Engineer: The target is an SRPBCC family protein from Pseudomonas, possibly one domain of it: MVLVEYSAGLPCSADQAWKVLREFGGIADWHPAIVKSGIKGEAGILRVGAVRRLALADGAVLRERLTEFDDGLRALAYVFEESPLPVDGYRAQIRVDEVAGSVDRCVVRWSAGFEVREAGTEAEFEGLVRELIVQGHEGLEGTVLG

The starting design is a 71-residue minibinder: SEELREVLEALKRQPLVLARLRFLIRELARAIQSGGGDEERIRALQREIDRRIRNFVEWVREKKREREARQ

The predicted pose of the binder on its target:
Amino acid sequence: MVLVEYSAGLPCSADQAWKVLREFGGIADWHPAIVKSGIKGEAGILRVGAVRRLALADGAVLRERLTEFDDGLRALAYVFEESPLPVDGYRAQIRVDEVAGSVDRCVVRWSAGFEVREAGTEAEFEGLVRELIVQGHEGLEGTVLG
Amino acid sequence: SEELREVLEALKRQPLVLARLRFLIRELARAIQSGGGDEERIRALQREIDRRIRNFVEWVREKKREREARQ
Repeated sequence: MVLVEYSAGLPCSADQAWKVLREFGGIADWHPAIVKSGIKGEAGILRVGAVRRLALADGAVLRERLTEFDDGLRALAYVFEESPLPVDGYRAQIRVDEVAGSVDRCVVRWSAGFEVREAGTEAEFEGLVRELIVQGHEGLEGTVLG
Repeated sequence: SEELREVLEALKRQPLVLARLRFLIRELARAIQSGGGDEERIRALQREIDRRIRNFVEWVREKKREREARQ
């Protein structure tokens, strides 16, 4: 079991960050590793079971299914439904927390867990997933500032 | 060449693409080392690697054209 956790601040309110993150099919608008994204089926309906299709720069496709969604907690979770990566049981979570006494800052908490298919590749895929999370957080920061 | 440098720089910013290429190259090497009878798998892996590289290079070219059009 590989676990990646990353938490970092944004210079915006929790509601502002969540407004971007809650659009499950909109990840290409802020994540620089994703070229194109959308929801399969009915557009704009946010419910558990929704699958987003992600296109990568080399034409490969990743499909992710929403498994948890809570506007009150500003949290969501998803799993790989179809992935070109040699990992299993991939589950990721995002949560946005308020900063006490501040309306102009929030903290985004990112996590992912998975098993590698090939023993000995844990550090490689931990590093990959951490890099993708950090890159995503930085892209989100650029989006809320613009 | 200048294009090669641009592709390599773009690849650094696309870690998922790089990780997938690395995985495919390892699979190709493993198939070659296994010997006899895997020629179809070797050719399929070679075609997949070629296709992904070509798609990525075209994406880099498209992004360059978009940058220049915004100037």

Where do they meet?

Analyst: The binder's second and third helices supply most contacts. Its Leu16 rests against the target's Leu56, Leu85 and Leu132, while its Val17, Phe56 and Trp59 gather around the target's Ala57 loop. Binder arginines reach the target's Asp58, Glu118 and Glu124. All structures and binding outcomes here are computer predictions, not measurements.

Engineer: What does the first step, R20K/R30M, do?

Analyst: It is predicted to bind far more weakly. The binder's Arg20 lies against the target's Ala60 and Pro84, whereas lysine only grazes Pro84. Neutral Met30 forfeits the salt bridge to the target's Glu118, and binder Phe23 leaves the target's Pro86. Either substitution could be responsible.

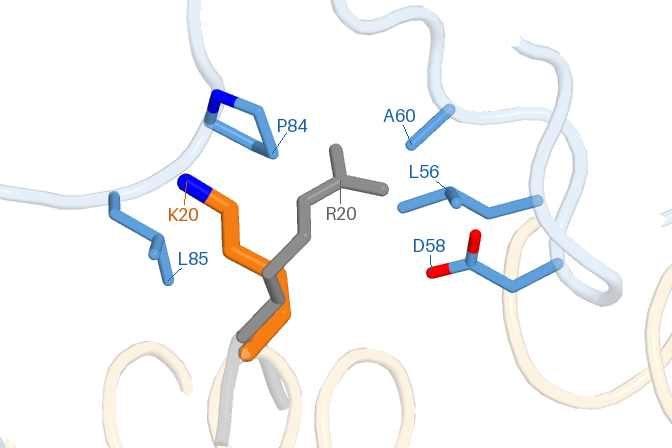
R20K near the target's Ala60 and Pro84, with the old side chain gray, the new one orange and target residues blue. Dashes in these pictures mark polar contacts in a single prediction; the text counts only contacts that most of the models share.

Engineer: And R13D/R20K/R22E?

Analyst: Expect a much weaker binder, with no reliable placement on the target. Binder Arg22 pairs with the target's Glu124 in the starting design, so glutamate there plausibly brings repulsion, though the other substitutions may contribute.

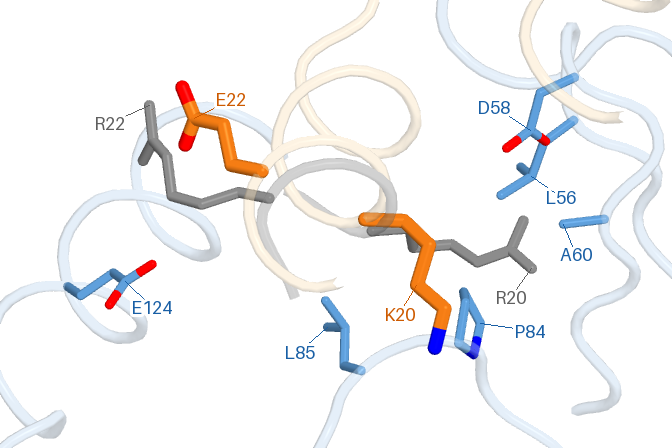
R20K and R22E with the target's Ala60, Pro84 and Glu124.

Engineer: What about P15N/F56R/W59D?

Analyst: Predicted binding is far weaker, and no convincing complex forms. The binder's Pro15 normally meets the target's Glu131, and its two aromatic rings cover the target's Val35, Ala57 and Asp58. Charged replacements probably suit that partly nonpolar surface poorly.

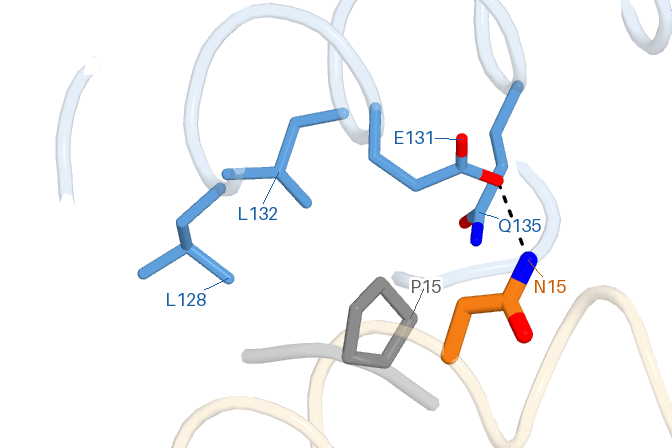
P15N beside the target's Glu131 and Gln135.

Engineer: How does R13L/F23Y/R26N fare?

Analyst: It is expected to be a weaker binder. Binder position 13 still hydrogen-bonds to the target's Gln135, since that bond uses its backbone, and Tyr23 keeps the target's Pro86. Short, neutral Asn26 loses arginine's salt bridge to the target's Glu124, the likeliest cost.

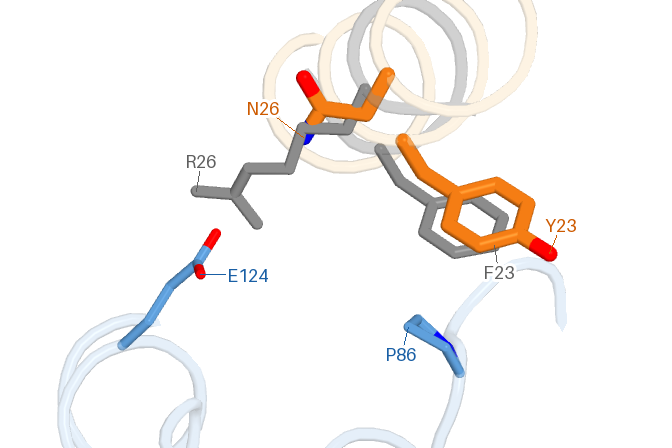
F23Y and R26N with the target's Pro86 and Glu124.

Engineer: What happens with P15R/V17W?

Analyst: The model predicts much weaker binding and finds no dependable pose. Binder Val17 fits against the target's Ala57 and Asp58, where tryptophan may be too bulky. Losing proline could also disturb the start of the binder's second helix.

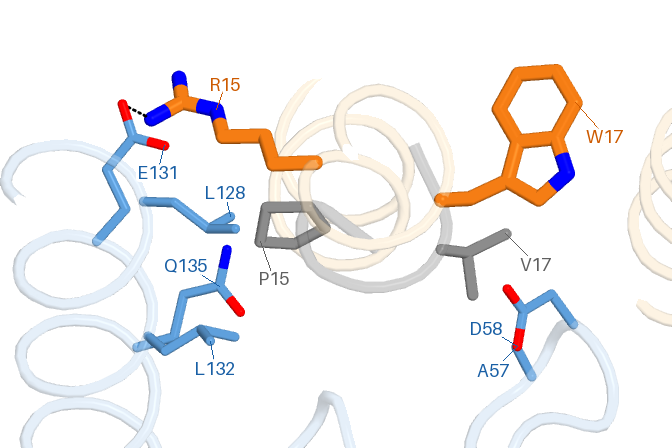
P15R and V17W near the target's Glu131, Ala57 and Asp58.

Engineer: And R51V/W59Y?

Analyst: This is predicted to bind more tightly and becomes the current lead. Binder Tyr59 covers the target's Val35 and Ala57 just as tryptophan does, and position 51 has no lasting target contact before or after. The contacts don't explain the gain.

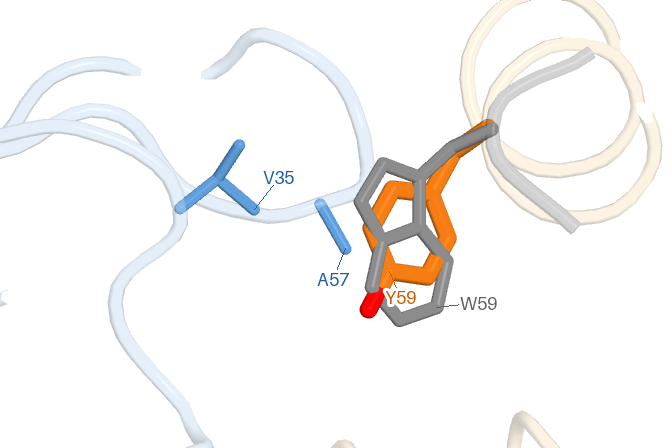
W59Y against the target's Val35 and Ala57.

Engineer: What does L16F/F56T/Y59H do to that lead?

Analyst: It is expected to bind far more weakly. Binder Phe16 additionally reaches the target's Ala33 and Leu62, and His59 keeps tyrosine's partners, but small Thr56 hardly meets the target's Ala57 and Asp58. The binder also loses its Gln14 hydrogen bond to the target's Pro32 backbone and its Phe23 contact. The larger residue at 16 may shift the fit.

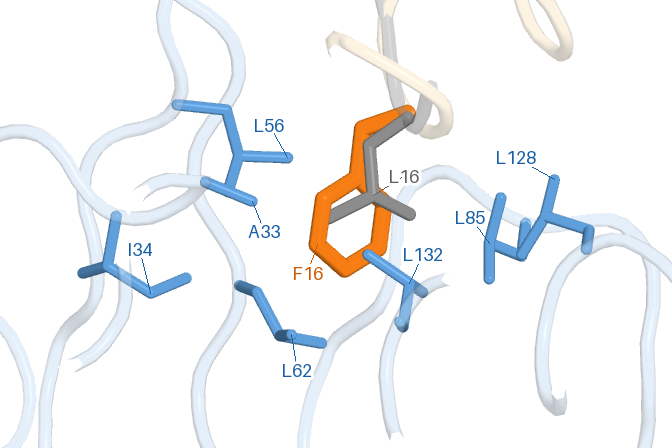
L16F among the target's Ala33, Leu56, Leu62, Leu85 and Leu132.

Engineer: What about A19M/R20L?

Analyst: Predicted binding is essentially unchanged, so the lead stays. Binder Met19 extends from the target's Leu128 to Glu124 and Phe125. Leu20 trades arginine's hydrogen bond to the target's Pro84 backbone for nonpolar contact with Pro84 and Leu85. Binder Val17 meanwhile slips off the target's Ala57, so gains and losses may cancel.

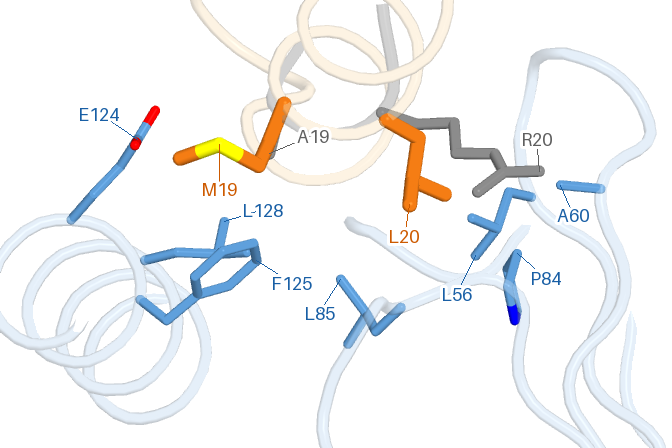
R20L and A19M with the target's Pro84, Leu85, Phe125 and Leu128.

Engineer: And F23M/E27N?

Analyst: It is expected to bind about as well as the lead, and isn't kept. Binder Met23 takes over the ring's contact with the target's Pro86. Asn27 removes a negative charge near the target's Glu118, with no evident benefit.

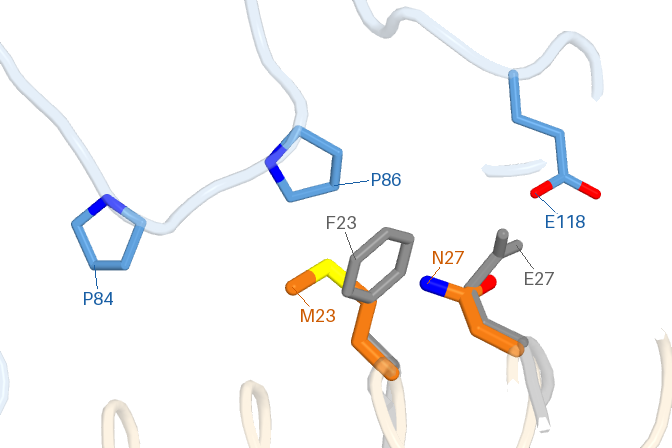
F23M and E27N near the target's Pro86 and Glu118.

Engineer: How about R13N/V17L/F56L?

Analyst: A much weaker binder is predicted. Binder Asn13 keeps the backbone bond, but Leu17 exchanges the target's Ala57 for Leu56. The binder's own Leu56 only brushes the loop that phenylalanine covers, and its Gln14 also leaves the target's Ala57. Shape seems to matter here, beyond hydrophobicity.

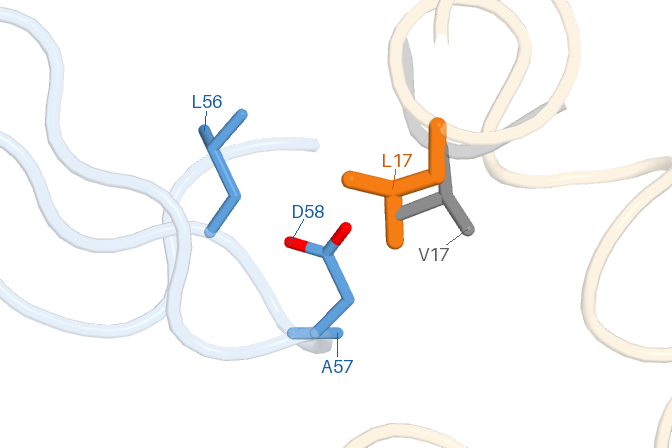
V17L beside the target's Leu56, Ala57 and Asp58.

Engineer: What comes of E27F/R52H?

Analyst: Predicted binding stays level, and the lead stands. Binder Phe27 gains contact with the target's Pro86 and Glu118. His52, like arginine, hydrogen-bonds to the target's Asp58, which now also pairs with binder Arg20. The added contacts bring no clear advantage.

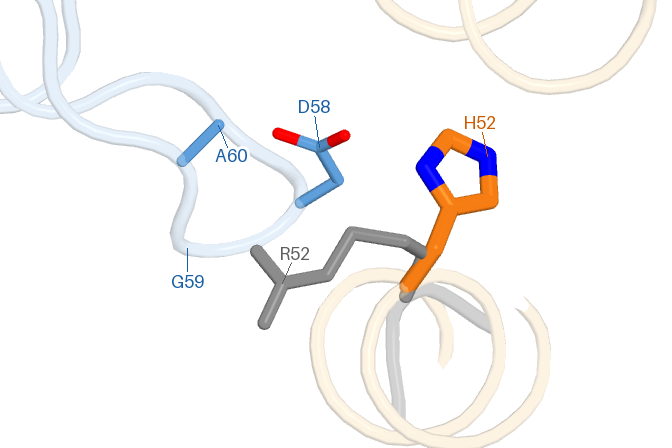
R52H next to the target's Asp58 and Ala60.

Engineer: And Q14S/V17K/F23M?

Analyst: This is predicted to bind much more weakly, without a settled pose. Met23 is tolerated in an earlier step, which points to the other substitutions. Serine may be too short for binder Gln14's bond to the target's Pro32, and lysine puts a long, charged chain in valine's place.

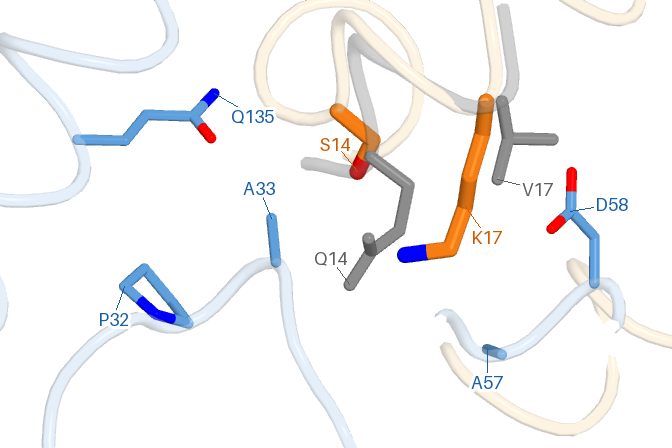
V17K and Q14S near the target's Pro32, Ala57 and Asp58.

Engineer: What about V17R/N55Q/F56A?

Analyst: It is expected to be a far weaker binder, and its placement is uncertain. Binder Val17, Phe56 and Asn55, which hydrogen-bonds to the target's Asp58 backbone, all hold the same loop. Changing them together probably dismantles that grip.

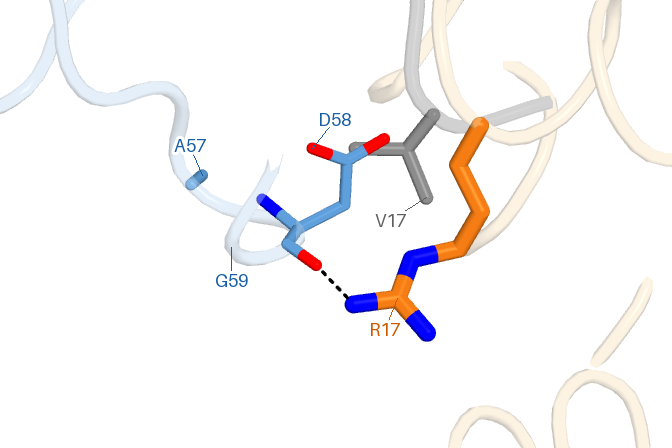
V17R by the target's Ala57, Asp58 and Gly59.

Engineer: And P15L/V17K?

Analyst: Predicted binding drops sharply, with no trustworthy complex. In the lead, binder Pro15 touches the target's Glu131, Leu132 and Gln135, and Val17 its Ala57 and Asp58. That nearby aspartate apparently isn't enough to make lysine welcome, although the proline change clouds the comparison.

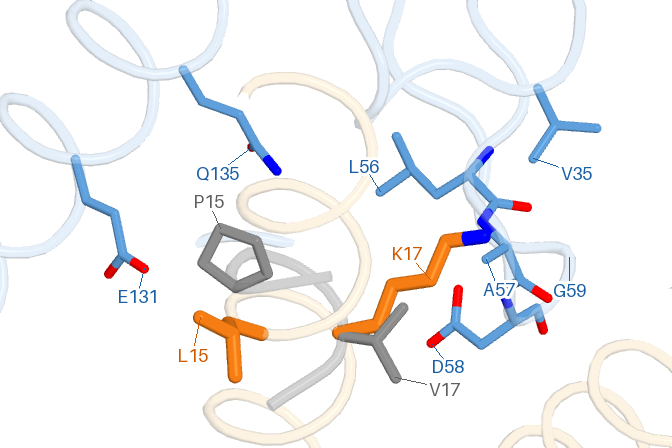
P15L and V17K laid onto the earlier design's pose, near the target's Ala57, Asp58, Glu131 and Gln135.

Engineer: What does R20L/L21F/F23L give?

Analyst: It is expected to be a stronger binder and becomes the current lead. Binder Leu20 again gives up arginine's hydrogen bond to lie against the target's Pro84 and Leu85. Leu23 keeps the target's Pro86 and adds Phe125, Phe21 newly skims the target's Asp58, and binder Arg52 forms a salt bridge with that aspartate. Better nonpolar packing is a plausible cause, but Leu20 with Met19 gives no gain, so credit belongs to the combination.

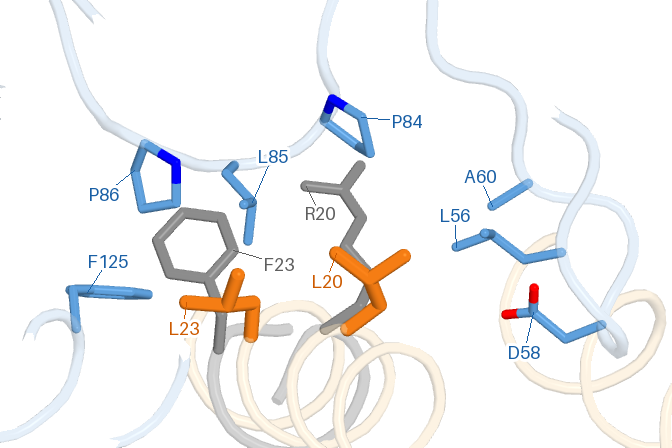
R20L and F23L against the target's Pro84, Leu85, Pro86 and Phe125.

Engineer: What about G37K/R52A?

Analyst: It is predicted to bind about as tightly, so the lead remains. Binder position 37 makes no stable target contact either way. Ala52 loses arginine's salt bridge to the target's Asp58 and its contact with Ala60, suggesting both are dispensable. Binder Phe21 settles against that aspartate as Phe56 leaves it.

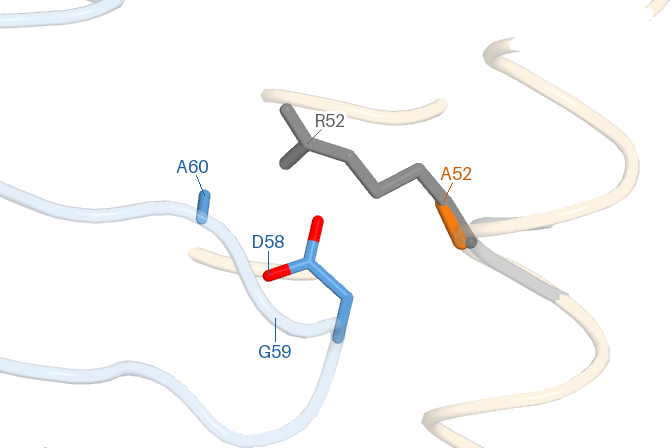
R52A near the target's Asp58 and Ala60.

Engineer: And A29E/I32L/G37K?

Analyst: No real change in binding is predicted, and it isn't kept. None of these binder positions steadily touches the target before or after, which fits that result.

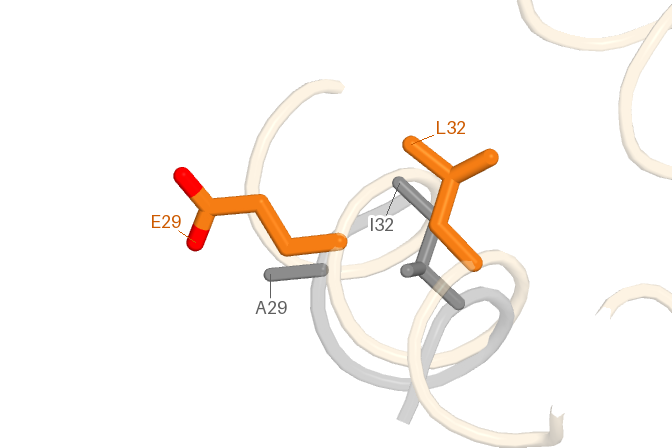
A29E and I32L, with no target residue close enough to draw.

Engineer: Which design is best overall?

Analyst: The one combining R51V/W59Y with R20L/L21F/F23L. Its interface is confidently modelled, and it is predicted to bind more tightly than the start. Its sequence is: SEELREVLEALKRQPLVLALFRLLIRELARAIQSGGGDEERIRALQREIDVRIRNFVEYVREKKREREARQ

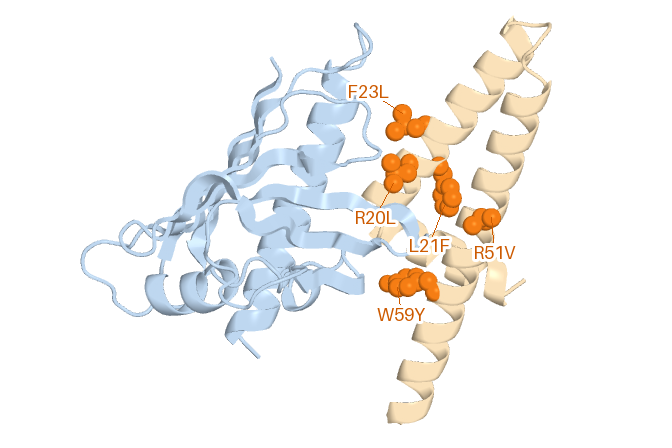
The whole final complex, target pale blue and binder pale orange, with side chains that differ from the start as orange spheres.

Engineer: So what does this target want from a binder?

Analyst: The predictions favor a close fit around the target's Ala57 and Asp58, from the binder's compact Val17, aromatic Phe56 and Tyr59, and polar Gln14 and Asn55. They also favor keeping binder Pro15, with Leu16 on the target's leucine cluster and leucines at 20 and 23 along the target's Pro84 to Pro86. At the edge, binder Arg26 and Arg30 complement the target's Glu124 and Glu118, while binder positions 27 and 52 look permissive.

The predictions argue against larger or charged residues at binder position 17, nonaromatic ones at 56, replacing Pro15, and an acid facing the target's Glu124. Every step changes several residues, so these preferences are inferences from combinations.